A phenylalanine on a helix is the landmark of this binding site, which also takes in a neighboring set of strands and their loops. The target is an AbrB/MazE/SpoVT family DNA-binding domain-containing protein from Salipaludibacillus agaradhaerens, and the binder is a nanobody. Every structure and binding outcome here is a computed prediction, with no assay behind it.

Target: MENAHHLTLINTHLTCTFSRHQTVRLPYELRKKLPFLQRESVSVIFGDNQHEIKIVRPGPESYHNEMSVNKNGTIRIPSEIKKFMSIKEGDVLSIFLFHNHEGLVLYRC

Starting nanobody: QVQLVESGGALVQPGGSLRLSCAASGFTVSSKAMRWYRQAPGKEREWVAGMAGGSDNTSYEDSVKGRFTISRDDARNTVYLQMNSLKPEDTAVYYCNVYVGGLYWGQGTQVTVSS

Computed backbone of the complex, before any changes:
């Protein structure tokens, strides 16, 4: 399943911006159509490289990676991911969708 | 079947060194971001170190930078955490972690730094 990950991403043509409070806000257009984003929380984890963040459905194994999704779609990005990517305030992230609609990749160009 | 197995945890004196191993199966460690976390009693699990997939890029939590080194051996499909200048505050269960179509953890290995 994972081995086909890079071949199955869907470009949403939407973006979000990394804030000075270490958050991103997912666009309403995306949130209203994806059930896993309407839950109380998501798992926010490292991508495979330094340009990506994965946001996925939380599972029993989520532990400290589980982050609340605020009512306006705001999600905090763990400091270790900020450090790993060297991401900074104002960076724009392109949003890609897993083909099964159960996860997103945020990609910094 | 993705599996991670940590080993190498032990009781050591302050100032000592340990090398932890995370043997992986079901995926190739060099292609994925690999991470070490730790959890002290009564505390939340915290990130310690990470190594990017497809590169030698590494990153560390501030309290371990300069003392801990993450590395990998692609031939053994294994990730390591070399821990030097150990302090009592490093006492924890250490876990390795990967995302491969799902989030996976090992069962952990106990490190105790005590006189």
């Amino acid at each position: 399943m994972e081995n086909a990950h890079h071949l199955t991403l869907i470009n949403t043509h939407l973006t979000c911006t990394f804030s000075r409070h270490q958050t991103v806000r997912l666009p309403y257009e995306l949130r209203k159509k994806l059930p896993f984003l309407q839950r109380e929380s998501v798992s926010v984890i490292f991508g495979d490289n330094q340009h990506e963040i994965k946001i996925v459905r939380p599972g029993p194994e989520s532990y400290h990676n589980e982050m609340s999704v605020n009512k306006n779609g705001t999600i905090r990005i763990p400091s270790e991911i900020k450090k790993f990517m060297s991401i900074k305030e104002g960076d724009v992230l392109s949003i890609f969708l897993f083909h099964n609609h159960e996860g997103l990749v945020l990609y910094r160009c | 079947q993705v599996q991670l197995v940590e080993s190498g945890g032990a009781l050591v004196q302050p100032g000592g060194s340990l090398r932890l191993s995370c043997a992986a199966s079901g995926f190739t460690v060099s292609s994925k971001a690999m991470r070490w976390y730790r959890q002290a009693p009564g505390k939340e699990r915290e990130w310690v170190a990470g190594m990017a997939g497809g590169s030698d890029n590494t990153s560390y939590e501030d309290s371990v930078k300069g003392r801990f080194t993450i590395s990998r051996d692609d031939a053994r499909n294994t990730v390591y955490l070399q821990m030097n200048s150990l302090k009592p505050e490093d006492t924890a269960v250490y876990y390795c972690n990967v995302y491969v179509g799902g989030l996976y953890w090992g069962q952990g290995t106990q490190v105790t730094v005590s006189s």

Residues are numbered sequentially along each chain, not by an antibody scheme. At the start, the binder's CDR1 meets target Asp48 and Phe46, its CDR2 meets Asp48, Gln50 and the landmark Phe84, and its CDR3 lies over Ile45, Lys54 and Val56. Each candidate is made from and compared with the reference, the best design so far. All edits are to the binder.

## Candidate 1: positions 99, 100, 103

Q: What happens in CDR3 on changing tyrosine 99 to phenylalanine, valine 100 to isoleucine and leucine 103 to isoleucine?

A: Predicted binding is greatly reduced. In the reference, Tyr99 rests on target Ile45, Lys54 and Val56, Val100 on Glu2, and Leu103 on Ile45 and Glu61. The edits only remove a hydroxyl and reshape aliphatic side chains, yet the candidate has no reliable pose, so contacts cannot reveal the cause.

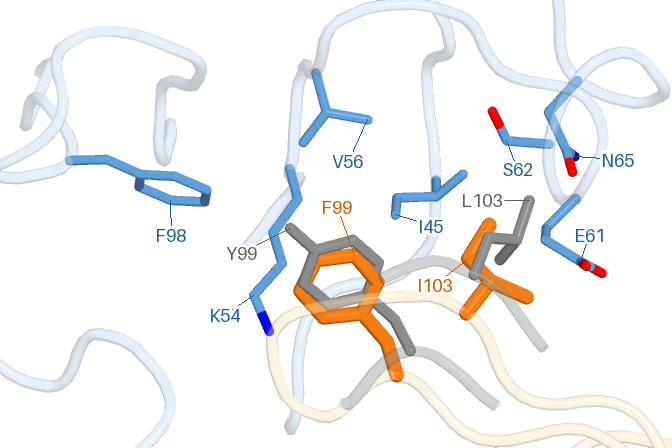
Tyrosine 99 to phenylalanine and leucine 103 to isoleucine near target Ile45, Lys54 and Glu61, with old side chains gray, new ones orange and target residues blue. Dashes in these pictures mark polar contacts in a single prediction; the text counts only contacts that most of the models share.

## Candidate 2: positions 59, 100, 103

Q: What about serine 59 to arginine in CDR2, with valine 100 to glycine and leucine 103 to methionine?

A: The set is strongly disfavored by the calculation, and the binder's placement becomes uncertain. Ser59 lies against target Phe84, where a long cation might be crowded or repelled by nearby Lys83. The CDR3 edits could also be responsible.

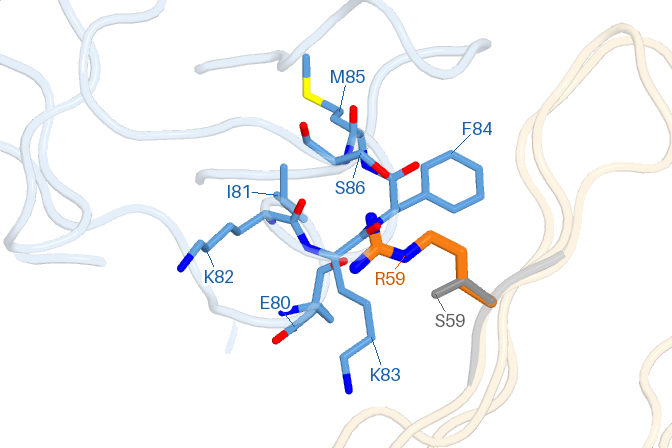
Serine 59 to arginine near target Lys83 and Phe84, overlaid on the reference pose.

## Candidate 3: position 100

Q: How does valine 100 to tyrosine fare alone?

A: It is predicted to be about neutral. Valine contacts target Glu2, whereas tyrosine only grazes His5, so the larger ring seems to find little to hold. The starting design remains the reference.

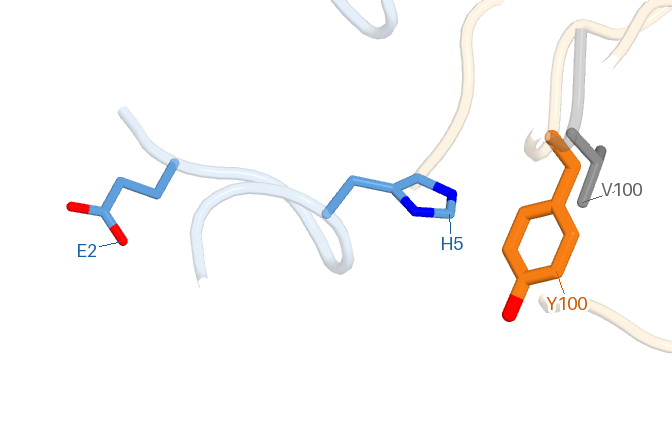
Valine 100 to tyrosine, with target Glu2 and His5.

## Candidate 4: position 57

Q: What does asparagine 57 to histidine do in CDR2?

A: The modelled interaction gets much stronger, and this becomes the reference. Asn57 touches and hydrogen-bonds to target Gln50. Histidine gives up that bond but keeps the contact, while also packing against Phe84 and hydrogen-bonding to its backbone. A ring that is both flat and polar probably suits this meeting of aromatic surface and backbone. Binder Ala52 also gains contact with target Asn49, and binder Leu103 with Ser62.

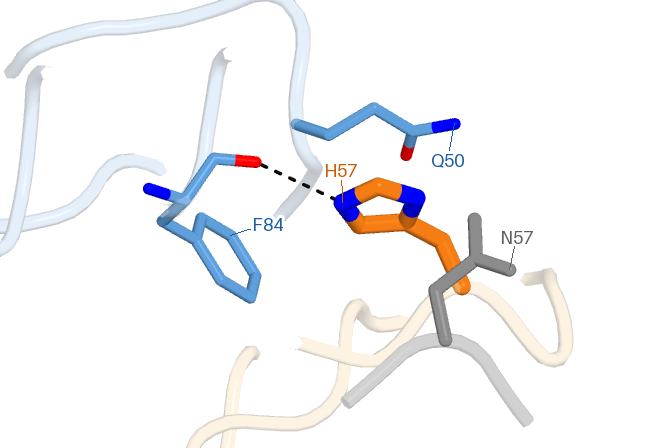
Asparagine 57 to histidine, with target Gln50 and Phe84.

## Candidate 5: positions 35, 55, 99

Q: What follows from arginine 35 to glutamate, serine 55 to alanine and tyrosine 99 to leucine?

A: These edits are predicted to destabilize the complex severely, and no dependable pose emerges. Arg35 in CDR1 lies on target Phe46, and a carboxylate is generally a poorer partner for an aromatic face. Leucine also removes the ring covering target Ile45, Lys54 and Val56, while Ser55 only brushes Gln50. The effects cannot be separated.

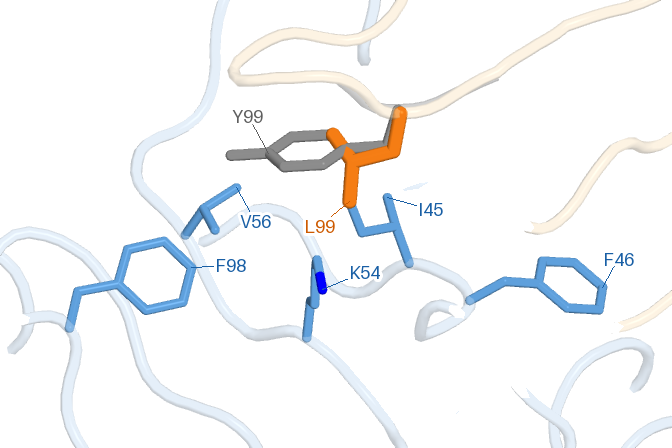
Tyrosine 99 to leucine near target Ile45, Lys54 and Val56, overlaid on the reference pose.

## Candidate 6: positions 31, 33, 35

Q: How does CDR1 respond to serine 31 to glutamine, alanine 33 to threonine and arginine 35 to glutamate?

A: Predicted binding is sharply reduced, again without a trustworthy pose. Ser31 skims target Asp48, but Ala33 sits against it and may have no room for a branched side chain. Glu35 recurs from candidate 5, which casts suspicion on an acid beside target Phe46 without isolating it.

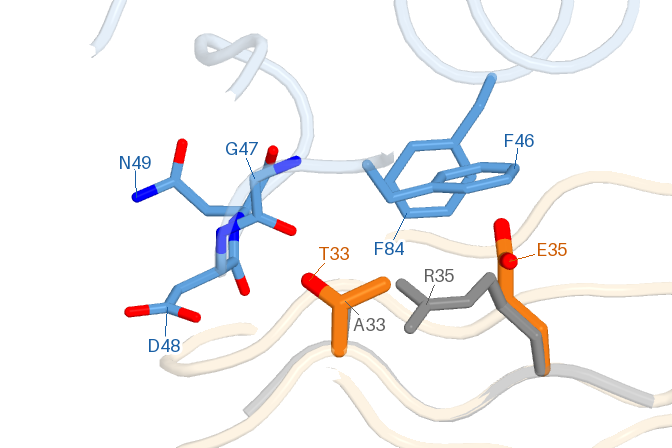
Alanine 33 to threonine and arginine 35 to glutamate near target Phe46 and Asp48, overlaid on the reference pose.

## Candidate 7: positions 31, 51, 59

Q: What is the effect of serine 31 to asparagine, methionine 51 to isoleucine and serine 59 to methionine?

A: The combination is predicted to be highly deleterious. Positions 31 and 51 stay at the fringes of target Asp48 and Phe84, respectively. Met59 keeps serine's contact with Phe84 and adds Lys83, so the contacts do not explain the loss.

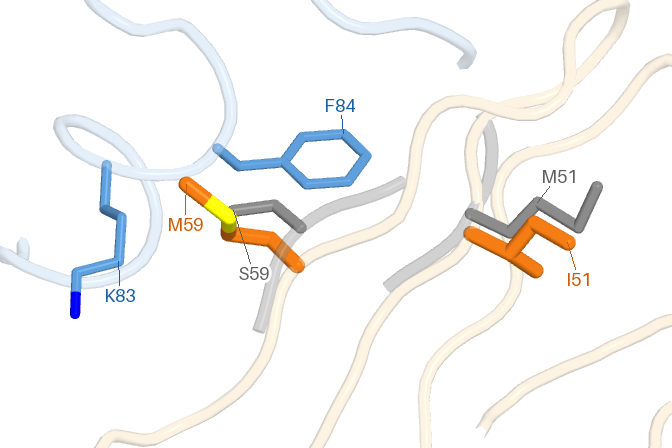
Serine 59 to methionine and methionine 51 to isoleucine, with target Lys83 and Phe84.

## Candidate 8: positions 55, 99, 103

Q: What comes of serine 55 to leucine, tyrosine 99 to aspartate and leucine 103 to methionine?

A: The modelled interaction gets much weaker. Asp99 keeps target Ile45 and forms a salt bridge with Lys54, but loses Val56. Met103 loses target Ser62, and Leu55 has no lasting contact. A charge pair may be poor compensation for an aromatic ring over this largely nonpolar patch.

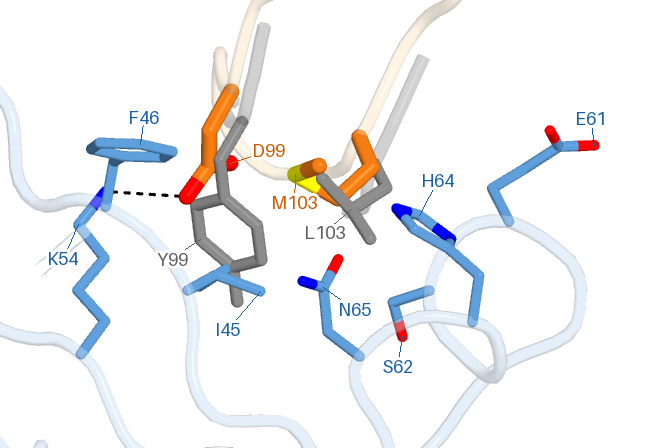
Leucine 103 to methionine and tyrosine 99 to aspartate, with target Ile45, Lys54 and Glu61.

## Candidate 9: positions 50, 99, 103

Q: What results from glycine 50 to alanine, tyrosine 99 to tryptophan and leucine 103 to glutamate?

A: Predicted binding is improved, and all three edits enter the reference. Gly50 hardly reaches target Phe84, whereas alanine's methyl meets both Phe46 and Phe84. Trp99 keeps tyrosine's partners and extends to target Phe98. Glu103 gives up target Ile45 and Ser62, stays against Glu61 and hydrogen-bonds to Asn65. Fuller nonpolar packing plausibly helps, though no edit can be credited alone.

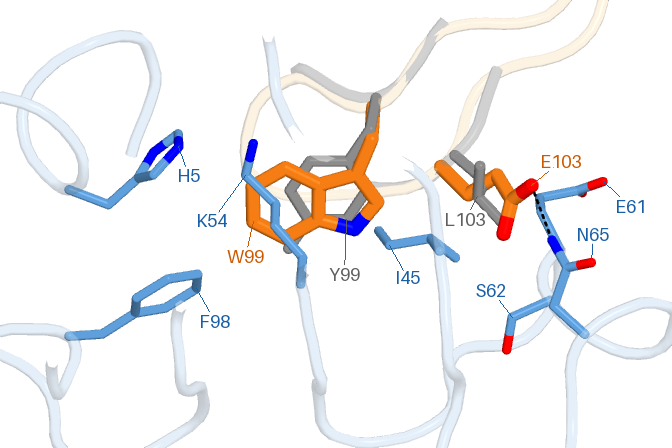
Tyrosine 99 to tryptophan and leucine 103 to glutamate, with target Ile45, Asn65 and Phe98.

## Candidate 10: positions 53, 59, 100

Q: How do glycine 53 to threonine, serine 59 to phenylalanine and valine 100 to lysine compare?

A: The calculation heavily disfavors them. Thr53 keeps glycine's backbone bond to target Asp48 and adds side-chain contact, Phe59 still meets Phe84, and Lys100 has no persistent partner. However, binder Ala33 loses the backbone-to-backbone hydrogen bond it makes with Asp48 in the reference, Ala52 leaves Asn49, and His57 loses its bond to Phe84. Added bulk may displace the binder's loops.

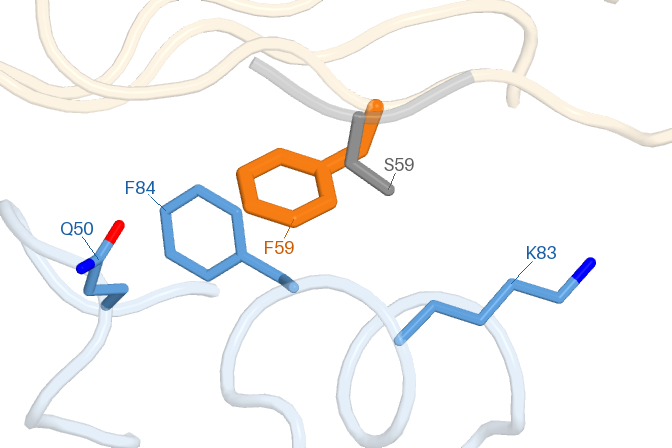
Serine 59 to phenylalanine, with target Gln50, Lys83 and Phe84.

## Candidate 11: positions 50, 52, 99

Q: What if alanine 50 to glycine and tryptophan 99 to tyrosine accompany alanine 52 to aspartate?

A: Predicted binding falls steeply. The reversions give up packing on target Phe46 and Phe98. Asp52 retains target Asn49 and Phe84, and both it and binder His57 hydrogen-bond to Gln50, but Ala33 loses its backbone pairing with Asp48. An acid close to target Asp48 may add to the cost.

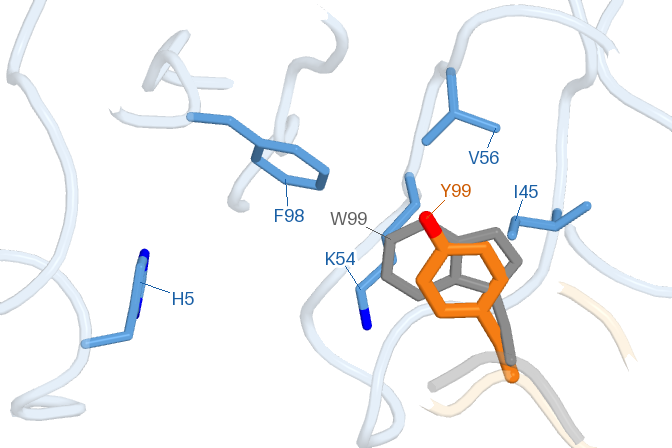
Tryptophan 99 to tyrosine, with target Ile45, Lys54, Val56 and Phe98.

## Candidate 12: positions 31, 35, 104

Q: What is predicted for serine 31 to arginine, arginine 35 to lysine and tyrosine 104 to proline?

A: Together they are predicted to be beneficial, and all are carried forward. Arg31 only skims target Asp48, Lys35 lies on Phe46 as arginine does, and position 104 has no stable contact before or after. Binder Glu103 gains a hydrogen bond to target His64. Proline might restrain CDR3, or Arg31 attract Asp48, but the contacts leave the cause open.

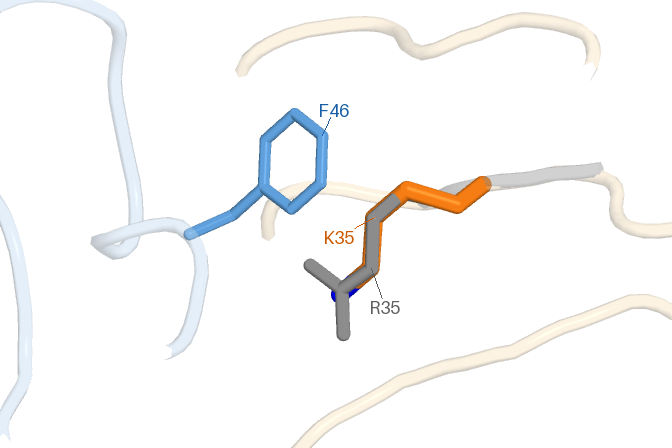
Arginine 35 to lysine, with target Phe46.

## Candidate 13: positions 52, 53, 59

Q: How does CDR2 take alanine 52 to tyrosine, glycine 53 to alanine and serine 59 to alanine?

A: The complex is predicted to be greatly destabilized. Tyr52 reaches target Gln50 and bonds to the Phe84 backbone, while binder His57 loses those same interactions. Ala53 adds packing on target Asp48, and Ala59 on Lys83. Binder Ala33 still bonds to Asp48, but no longer backbone to backbone. Tyrosine seems to compete with His57 for space.

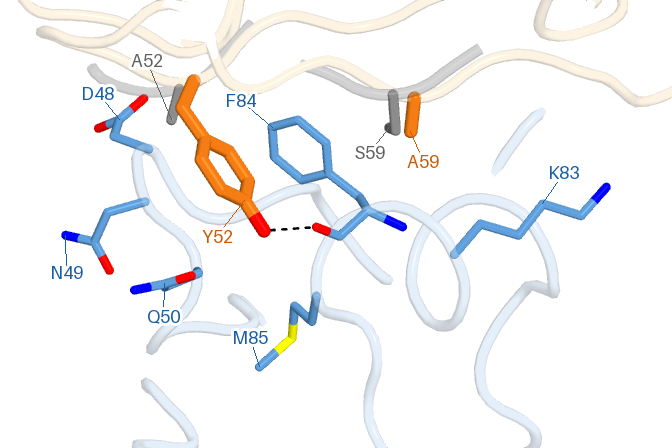
Alanine 52 to tyrosine and serine 59 to alanine, with target Gln50, Lys83 and Phe84.

## Candidate 14: positions 52, 101, 103

Q: What about alanine 52 to lysine, glycine 101 to glutamine and glutamate 103 to asparagine?

A: A large reduction in binding is predicted, with no credible pose. Lysine may be too long for Ala52's place against target Asn49 and Phe84, and the shorter Asn103 might miss His64. Gly101 has no regular target contact but could matter to loop shape.

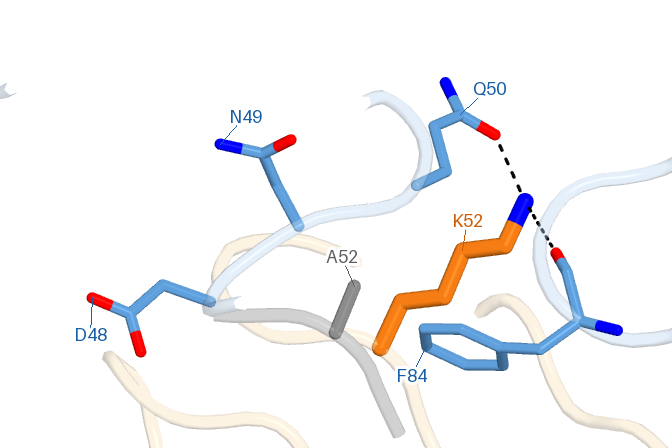
Alanine 52 to lysine near target Asn49 and Phe84, overlaid on the reference pose.

## Candidate 15: positions 50, 99, 103

Q: What happens with alanine 50 to glycine, tryptophan 99 to tyrosine and glutamate 103 to leucine?

A: The modelled interaction gets weaker. Gly50 loses target Phe46 and most contact with Phe84, Tyr99 falls short of Phe98, and Leu103 replaces the His64 bond with one from its backbone to Glu61. This reverses candidate 9 and supports those edits as a group.

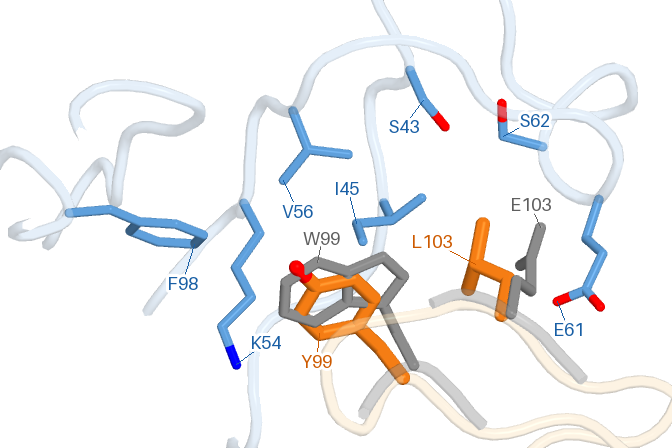
Tryptophan 99 to tyrosine and glutamate 103 to leucine, with target Ile45, Glu61 and Phe98.

## Candidate 16: position 52

Q: What does alanine 52 to phenylalanine do by itself?

A: It is predicted to be strongly deleterious. The ring keeps target Asn49 and Phe84 and adds Asp48, but binder Ala33 and Gly53 both lose their backbone bonds to Asp48. New hydrogen bonds to target Gln50, Asn65 and Glu61 do not compensate. This isolated edit suggests that bulk here pries the Asp48 loop away from the binder.

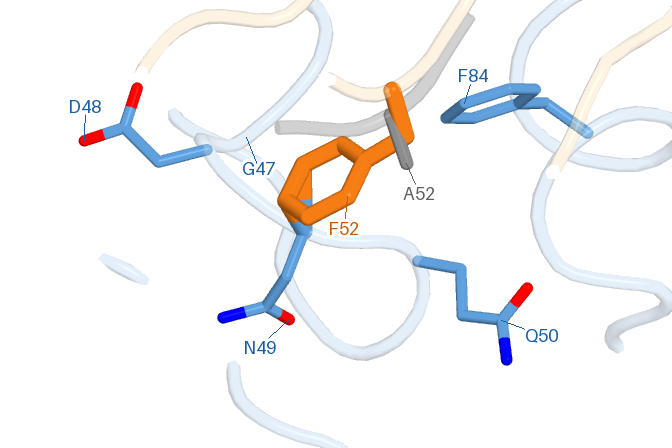
Alanine 52 to phenylalanine, with target Asp48, Asn49 and Phe84.

## Candidate 17: positions 32, 50, 52

Q: How do lysine 32 to arginine, alanine 50 to proline and alanine 52 to serine fare?

A: They are strongly disfavored by the calculation, which yields no reliable pose. Arginine could in principle keep Lys32's salt bridge to target Asp48, and serine is small, though more polar than alanine beside Phe84. Proline may distort the backbone facing target Phe46 and Phe84, but the cause is unresolved.

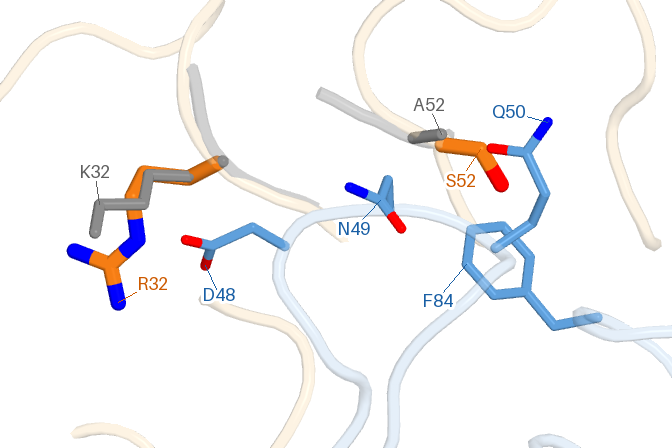
Lysine 32 to arginine and alanine 52 to serine near target Asp48 and Phe84, overlaid on the reference pose.

## What the target wants

The best design is candidate 12, which also carries the edits of candidates 4 and 9. Its predicted binding is greatly improved over the start, and its interface is modelled with confidence.

Final nanobody: QVQLVESGGALVQPGGSLRLSCAASGFTVSRKAMKWYRQAPGKEREWVAAMAGGSDHTSYEDSVKGRFTISRDDARNTVYLQMNSLKPEDTAVYYCNVWVGGEPWGQGTQVTVSS

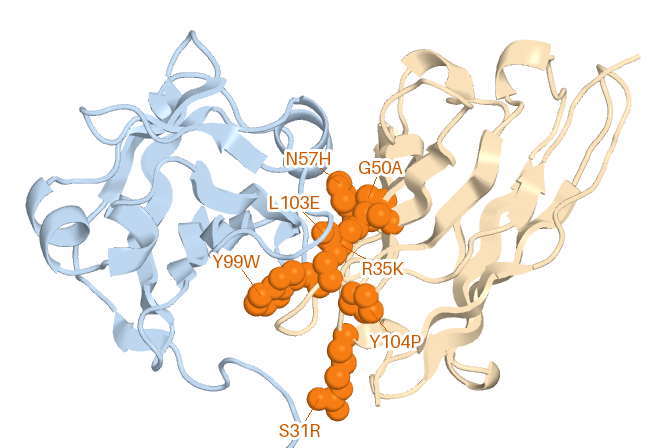
The final complex, with the target pale blue, the binder pale orange and side chains that differ from the start as orange spheres.

Around target Phe84, the predictions favor binder His57, the only individually demonstrated gain, alongside small residues: Ala50, Ala52 and Ser59. At target Asp48, they favor keeping the salt bridge from Lys32 and the backbone bonds from Ala33 and Gly53. Target Phe46 appears to suit a long, positive side chain at position 35.

In CDR3, the favored combination puts a broad aromatic, Trp99, over target Ile45, Lys54, Val56 and Phe98, and a hydrogen-bonding Glu103 by His64. Position 100 appears to contribute little. The binder's unedited framework completes the interface: Trp47 meets target Phe46, Glu80 and Lys83, Tyr60 and Asp62 bond to Lys83, and Tyr37 and Trp105 rest on His64.

The predictions argue most directly against bulk at position 52. Less certainly, since these edits come only in groups, they disfavor an acid at 35, a non-aromatic residue at 99, and replacing Gly53 or Ser59. Extra contacts tend not to help the modelled complex when they cost the backbone pairing with target Asp48.